# Reading an antibody interface on a UPF0033 domain-containing protein

The starting design is an antibody Fv that sits against the strands, loops and helical surface of its target, a UPF0033 domain-containing protein, mainly through its heavy-chain loops. All structures and binding changes here are computed predictions, not laboratory measurements.

Target sequence: MATQILDCIGLKCPQPSLKVTILAAKMKPGDVLEVVADCATFEKDIREWCGRAKKTLLWVREEGAKTKRIQIKF

Starting design: VH: QVQLVQSGAEVKKPGASVKVSCKGSGYTFENYRMHWVRQAPGQRLEWIGEIIPLLANTKYNQKFKGRVTLTVDISASTAYMELSSLRSEDTAVYYCARRDPGIGLPIWGQGTLVTVSS VL: DVVMTQSPLSLPVTPGEPASISCRSSQSLRHSKNTYRLNWYLQKPGQSPQLLIYGGSNRFSGVPDRFSGSGSGTDFTLKISRVEAEDVGVYYCMQNLELPYTFGQGTKVEIK

Co-folded model of the target and the binder:
Amino acid sequence: MATQILDCIGLKCPQPSLKVTILAAKMKPGDVLEVVADCATFEKDIREWCGRAKKTLLWVREEGAKTKRIQIKF
Amino acid sequence: QVQLVQSGAEVKKPGASVKVSCKGSGYTFENYRMHWVRQAPGQRLEWIGEIIPLLANTKYNQKFKGRVTLTVDISASTAYMELSSLRSEDTAVYYCARRDPGIGLPIWGQGTLVTVSS
Amino acid sequence: DVVMTQSPLSLPVTPGEPASISCRSSQSLRHSKNTYRLNWYLQKPGQSPQLLIYGGSNRFSGVPDRFSGSGSGTDFTLKISRVEAEDVGVYYCMQNLELPYTFGQGTKVEIK
């Protein structure tokens, strides 16, 4: 089980969830993806993505003005 | 182990161009931004620019605007910095450094000395 | 650009004694409530910079606990509680709140 980090700070929504979609093809069951972004709908977009892909959102953390860090378990 | 390995030292004449490579290993290359920083002999470190690999989006220090080009080859896990119209004051060690979100620049390449002499 | 000013620029030390380096920025480095975009690096002779402290006060992985960072806003301090011979080199502060990232002048620490 490996944790990967994806740096999406400064990207416009929904670019972070689009990059998660691209990376999903390379993720194995049990892998963890940690995504960091600061666009307004980031958390909402990732929650919707997890619902569609049937992946578990592990947690969301606030990291300063507008910045959030989200872990997804594949 | 995460590692950045840069191309070897270069000697150039004024007016030429140089292209320095930076190969990343031990991580998913396209997930992280690559930054470039230089250090002239006895001088402070100076930020050159950044590139976001999947978007090929770049930002440059205005000091270098027009002379610097940052590119990536994702399939080779390699970033490139090209500096054109070289001058003697461009003599420096050039570093690549991976940006980790929330931390900054924790991982640096070994540096590439570029010497510009007439 | 954010201007970073270090003092002192030269710091001769005796091993075993404490050392303190100051860094001041031309504007606040606060990112959020208690987070600051201020890093400290050590560049040993002939080597690339190595990260010691990030976020003003967080020790990077593998950095000995004799290194500590403090400060807020525009004024930051790096302290070495007991200087060792391997700690010689040039120390830089760097702000990473805004592009371009900018560095202090450096503080050369050497054994006297």

Residues are numbered sequentially along each chain, not by an antibody scheme. Heavy-chain CDR-H1 runs beside the target strand from Gln4 to Asp7, and CDR-H3 meets the same strand. CDR-H2 touches target Leu11 and Lys19, while light-chain CDR-L1 rests on target Gly64. Each trial makes replacements in the template, meaning the best design so far.

## The heavy-chain loops and target Asp7

With heavy-chain N57V, does the binder become less sticky toward the target?

Result: Yes, it is predicted to be less sticky. Asn57, in CDR-H2, has no steady contact with the target, and the valine variant cannot be placed reliably. The contacts do not explain the loss.

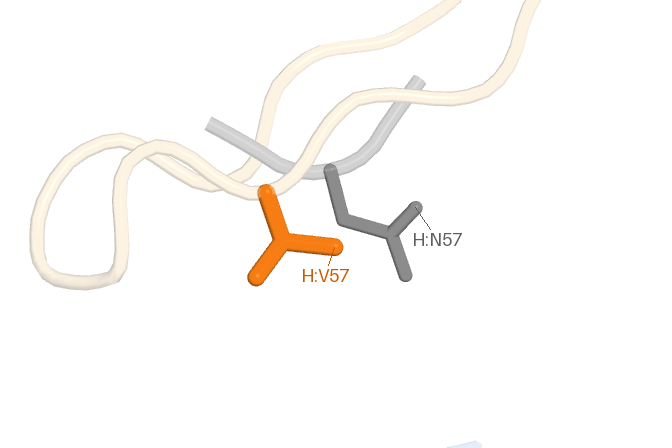
Heavy-chain N57V, with no target residue near enough to draw; close-ups show the old side chain in gray, the new in orange and target residues in blue. Throughout, dashed lines are the polar contacts of just the one model drawn; the description keeps to bonds found in a majority of the models.

Does heavy-chain R99D push affinity up or down?

Result: Far down, by prediction. Arg99, in CDR-H3, forms a salt bridge with target Asp7, whereas the variant has no dependable pose. Aspartate probably turns an attraction into repulsion between two negative charges.

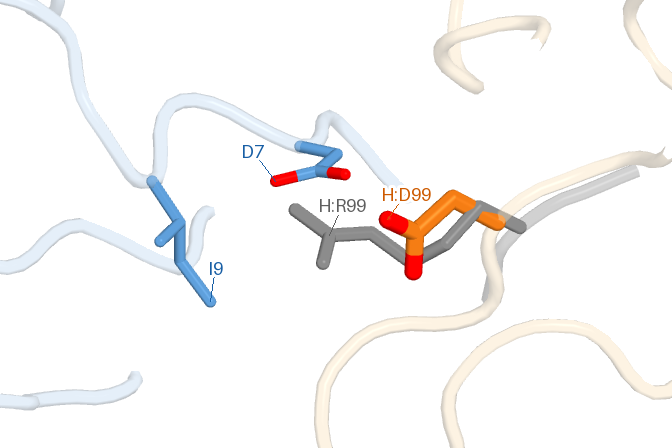
Heavy-chain R99D with target Asp7 and Ile9.

Could heavy-chain R33T boost binding?

Result: Yes, predicted binding improves, and this becomes the template. Arg33, in CDR-H1, lies against target Asp7, forms a salt bridge with it and hydrogen-bonds to the target's Ile9 backbone. Threonine simply hydrogen-bonds to Asp7, but heavy-chain Ile52, Pro53 and Leu55 gain contacts with target Leu11, Lys19 and Gln15, respectively. The smaller side chain may let CDR-H2 settle closer.

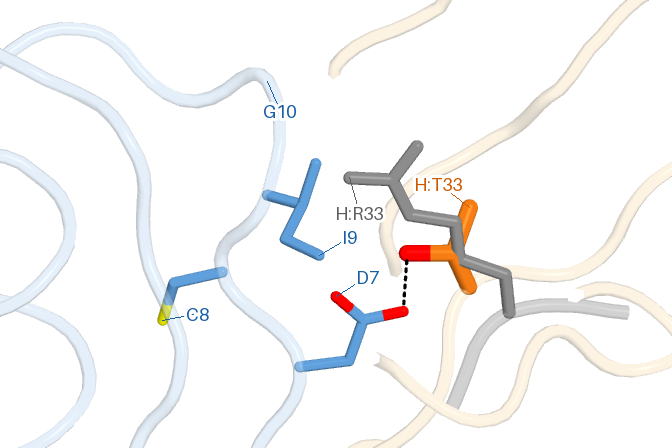
Heavy-chain R33T with target Asp7, Cys8, Ile9 and Gly10.

## The edges of the site

What would you expect light-chain S32R to do to binding strength, if anything?

Result: It is expected to weaken it greatly. Ser32, in CDR-L1, only grazes target Glu63 and Gly64, and no convincing pose emerges with arginine. Despite the nearby negative charge, there may be too little room for so long a side chain.

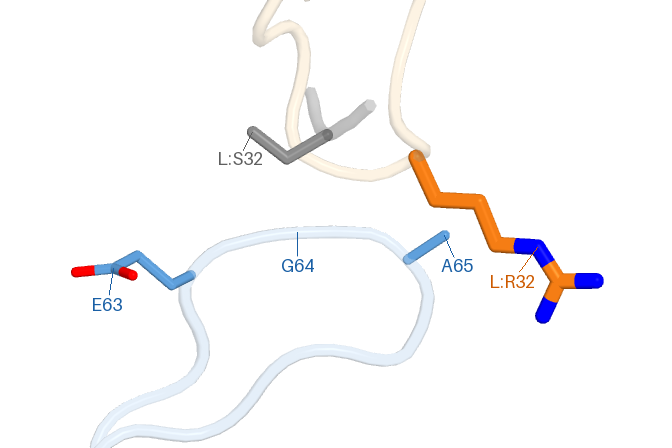
Light-chain S32R with target Glu63, Gly64 and Ala65.

Can the heavy-chain T28N variant out-bind the template?

Result: Yes, it is predicted to, and the replacement is kept. Thr28, in CDR-H1, hardly reaches target Gln4, while asparagine rests against it. Its slightly longer polar side chain may be a better match for the glutamine.

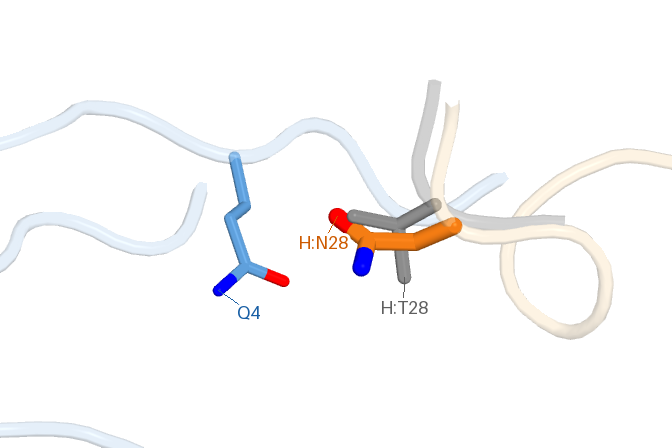
Heavy-chain T28N with target Gln4.

Does heavy-chain N57V + light-chain H31G make the binder less sticky?

Result: No, it is modelled as stickier, and both replacements enter the template. Heavy-chain Asn57 by now touches target Leu11, and valine keeps that contact with a nonpolar surface. Light-chain His31 hydrogen-bonds to the backbone of target Glu63; glycine makes no steady contact, but light-chain Arg37 now bonds to that backbone. Neither replacement can take the credit, since N57V alone loses ground on a different template and H31G is not tried separately.

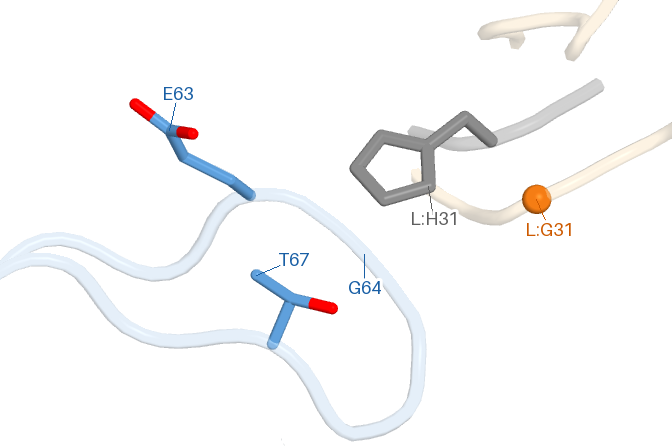
Light-chain H31G with target Glu63, Gly64 and Thr67.

## Along target Ile5 to Ile9

Which way does heavy-chain Y32R move affinity?

Result: Neither direction, the prediction suggests, so the template stays. Tyr32, in CDR-H1, leans on target Ile5. Arginine does too and adds a hydrogen bond to its backbone, but heavy-chain Asn31 loses its own bond there. The gain and loss may cancel.

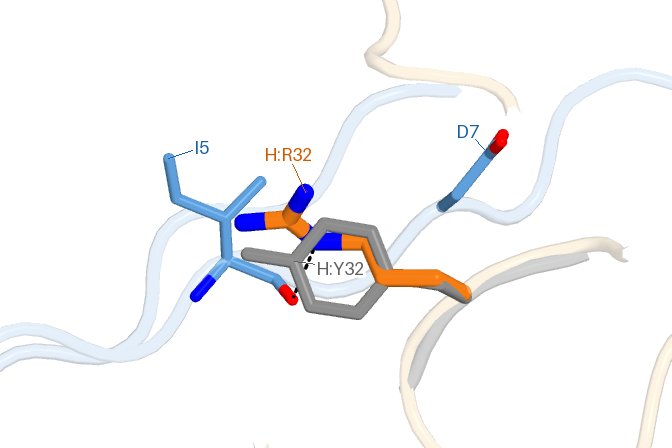
Heavy-chain Y32R with target Ile5 and Asp7.

Could heavy-chain P101L strengthen the binder's hold?

Result: No, predicted binding falls sharply. Pro101, in CDR-H3, nestles against target Ile5, Asp7 and Val36, and its backbone hydrogen-bonds to target Arg69. The leucine variant has no reliable placement. Leucine is also nonpolar, so proline's compact ring and its restraint on the loop probably matter.

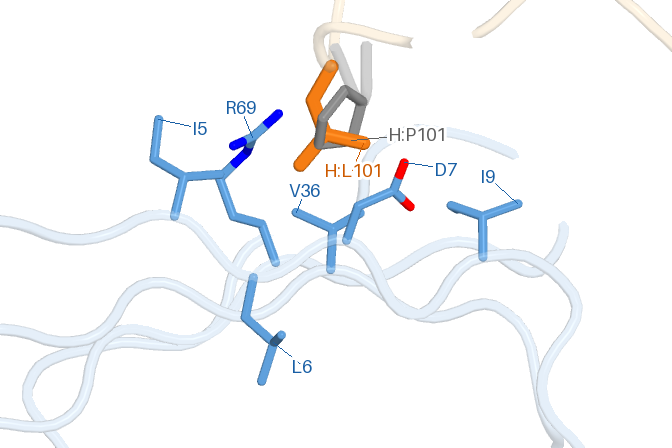
Heavy-chain P101L with target Ile5, Leu6, Asp7, Ile9, Val36 and Arg69.

What, if anything, should heavy-chain T33N + P101V do to binding?

Result: The pair is expected to weaken it severely. The template has the Thr33 hydrogen bond to target Asp7 and the close fit of Pro101, but the variant's pose is too uncertain to show what survives. Either replacement, or both, could be responsible.

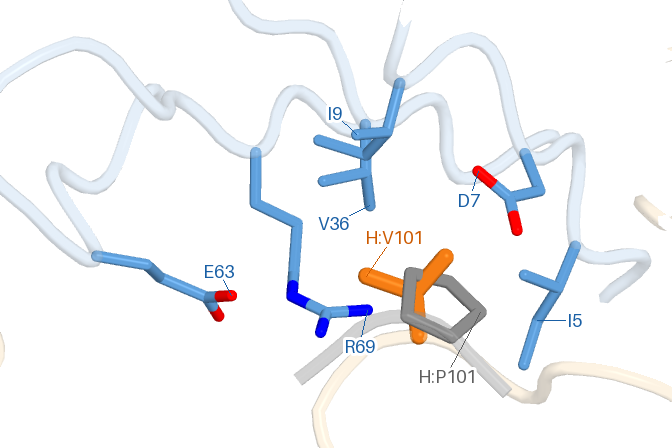
Heavy-chain P101V with target Ile5, Asp7, Ile9, Val36, Glu63 and Arg69.

Can heavy-chain R99Y bind more tightly than the template?

Result: No, it is predicted to fall far short. Besides its salt bridge with target Asp7, Arg99 now touches target Ile9 and hydrogen-bonds to its backbone. Tyrosine, like aspartate, yields no trustworthy pose. Both remove the positive charge, which suggests that Asp7 needs an oppositely charged partner here.

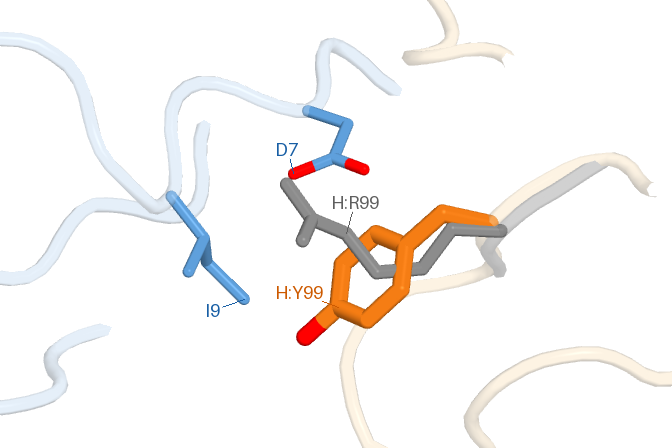
Heavy-chain R99Y, laid onto the earlier design's pose, with target Asp7 and Ile9.

## The helical face and its neighbours

Is the binder less sticky with heavy-chain I52D?

Result: No, it is predicted to be far stickier, and this becomes the template. Ile52, in CDR-H2, touches target Leu11. Aspartate keeps that contact and also meets target Lys19 in a salt bridge, the likely source of the gain. Elsewhere, the heavy-chain Thr33 backbone bonds to target Asp7, heavy-chain Pro101 reaches target Ile9, and light-chain Arg37 bonds to the backbone of target Gly64 as light-chain Ser32 loses touch with it.

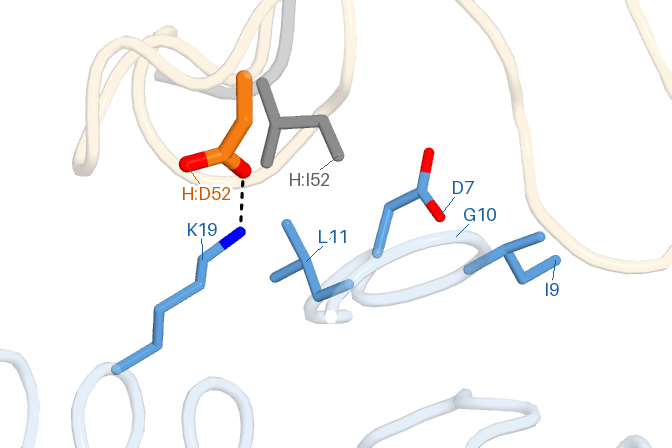
Heavy-chain I52D with target Asp7, Ile9, Gly10, Leu11 and Lys19.

Does heavy-chain E30D + P101V raise or lower affinity?

Result: It lowers computed affinity steeply. Asp30, in CDR-H1, keeps the salt bridge that glutamate makes with target Lys26. Val101 still touches target Asp7 and Val36 but lacks proline's contacts with Ile5, Ile9 and Arg69. Heavy-chain Tyr32 also leaves target Ile5, and backbone hydrogen bonds from heavy-chain Thr33 to target Asp7 and light-chain Gly31 to target Ala65 disappear. The contacts cast suspicion on valine, though this trial does not isolate it.

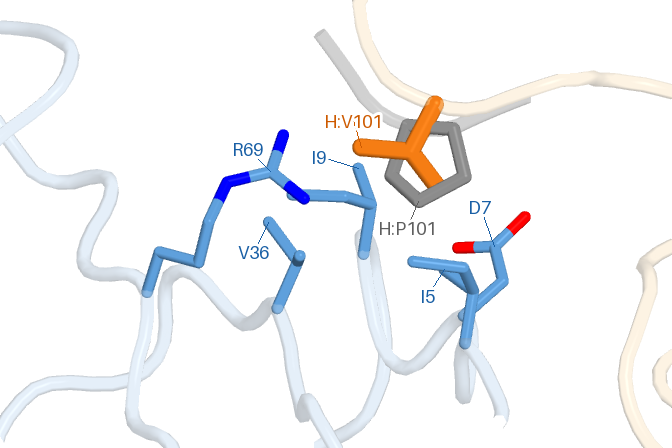
Heavy-chain P101V with target Ile5, Asp7, Ile9, Val36 and Arg69.

Could heavy-chain D52T boost binding?

Result: No, modelled binding drops. Threonine still touches target Leu11 and Lys19, but the salt bridge is gone, as is the heavy-chain Thr33 backbone bond to target Asp7. With isoleucine and threonine both behind aspartate, negative charge appears to count for more than contact alone.

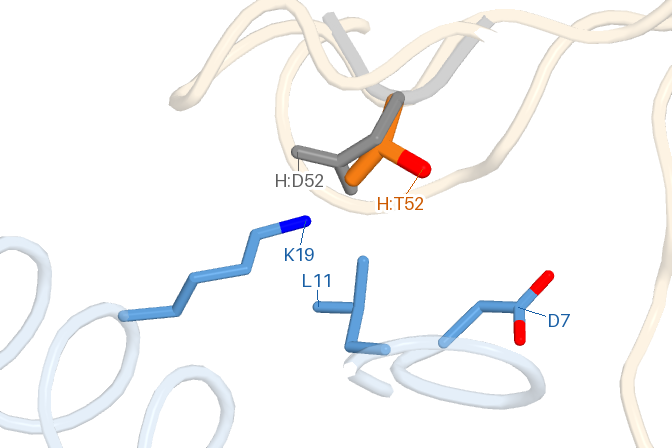
Heavy-chain D52T with target Asp7, Leu11 and Lys19.

How would you expect heavy-chain L54Y to affect binding strength?

Result: It is expected to weaken it. Leu54, in CDR-H2, spans target Lys19, Ile22 and Leu23, while tyrosine keeps only Ile22. Neighbouring heavy-chain Leu55 trades target Leu18 for Leu11. A branched aliphatic side chain seems to fit this helical surface better than a broad ring.

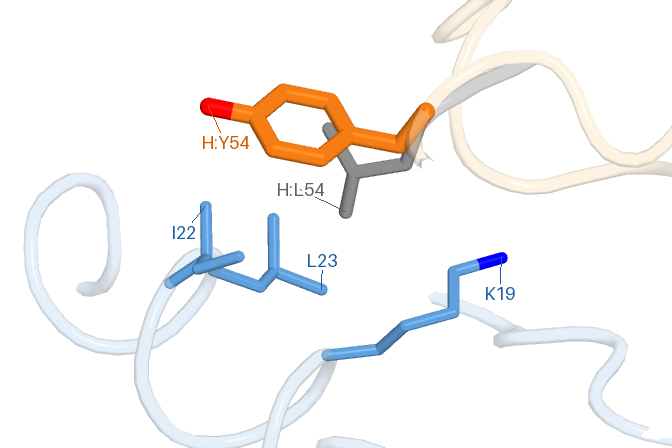
Heavy-chain L54Y with target Lys19, Ile22 and Leu23.

Can heavy-chain Y32R + L54F out-bind the template?

Result: No, its predicted binding is much weaker. Arg32 again takes over the hydrogen bond from heavy-chain Asn31 to target Ile5. Phe54 keeps target Lys19 and Ile22 but misses Leu23, while heavy-chain Asp52 and Leu55 lose their packing against target Lys19 and Leu18, respectively. Y32R is about neutral on an earlier template, so the ring is the likelier cause, though a joint effect is possible.

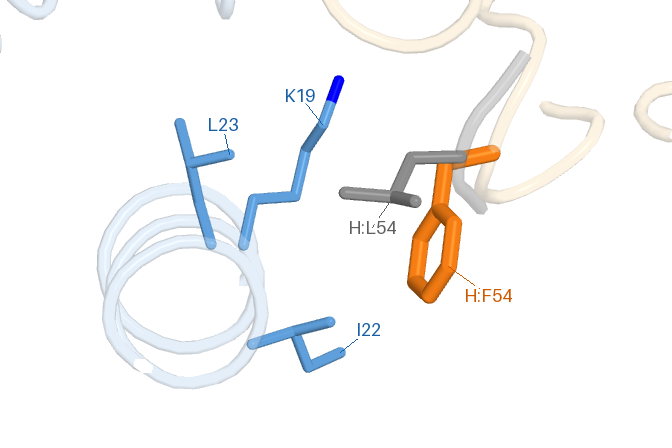
Heavy-chain L54F with target Lys19, Ile22 and Leu23.

## The whole interface

The best design carries heavy-chain T28N + R33T + I52D + N57V and light-chain H31G. It is predicted to bind far better than the start, with a confidently modelled interface.

Final design: VH: QVQLVQSGAEVKKPGASVKVSCKGSGYNFENYTMHWVRQAPGQRLEWIGEIDPLLAVTKYNQKFKGRVTLTVDISASTAYMELSSLRSEDTAVYYCARRDPGIGLPIWGQGTLVTVSS VL: DVVMTQSPLSLPVTPGEPASISCRSSQSLRGSKNTYRLNWYLQKPGQSPQLLIYGGSNRFSGVPDRFSGSGSGTDFTLKISRVEAEDVGVYYCMQNLELPYTFGQGTKVEIK

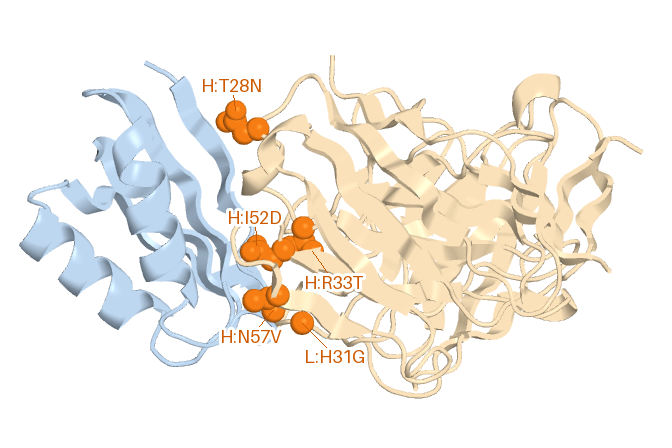
The final complex, with the target in pale blue, the binder in pale orange and side chains that differ from the start as orange spheres.

What does this target want from a binder?

Around target Asp7, the predictions favor three heavy-chain residues: positively charged Arg99 for the salt bridge, small polar Thr33 for hydrogen bonds, and compact Pro101 against target Ile5, Ile9 and Val36. Heavy-chain Asn31 and Tyr32 line the same strand. Asparagine is favored at heavy-chain position 28, although it is not among the final design's steady contacts.

On the helical face, they favor negatively charged heavy-chain Asp52 opposite target Lys19 and aliphatic heavy-chain Leu54 against target Ile22 and Leu23. Heavy-chain Glu30 pairs with target Lys26, though no trial removes that charge. At the edges, heavy-chain Val57 on target Leu11 and light-chain Gly31 beside target Ala65 are favored as a pair, with light-chain Arg37 supplying hydrogen bonds nearby.

The predictions argue against removing the charge at heavy-chain positions 52 or 99, replacing heavy-chain Pro101, putting an aromatic ring at heavy-chain position 54, or using arginine at heavy-chain position 33 or light-chain position 32.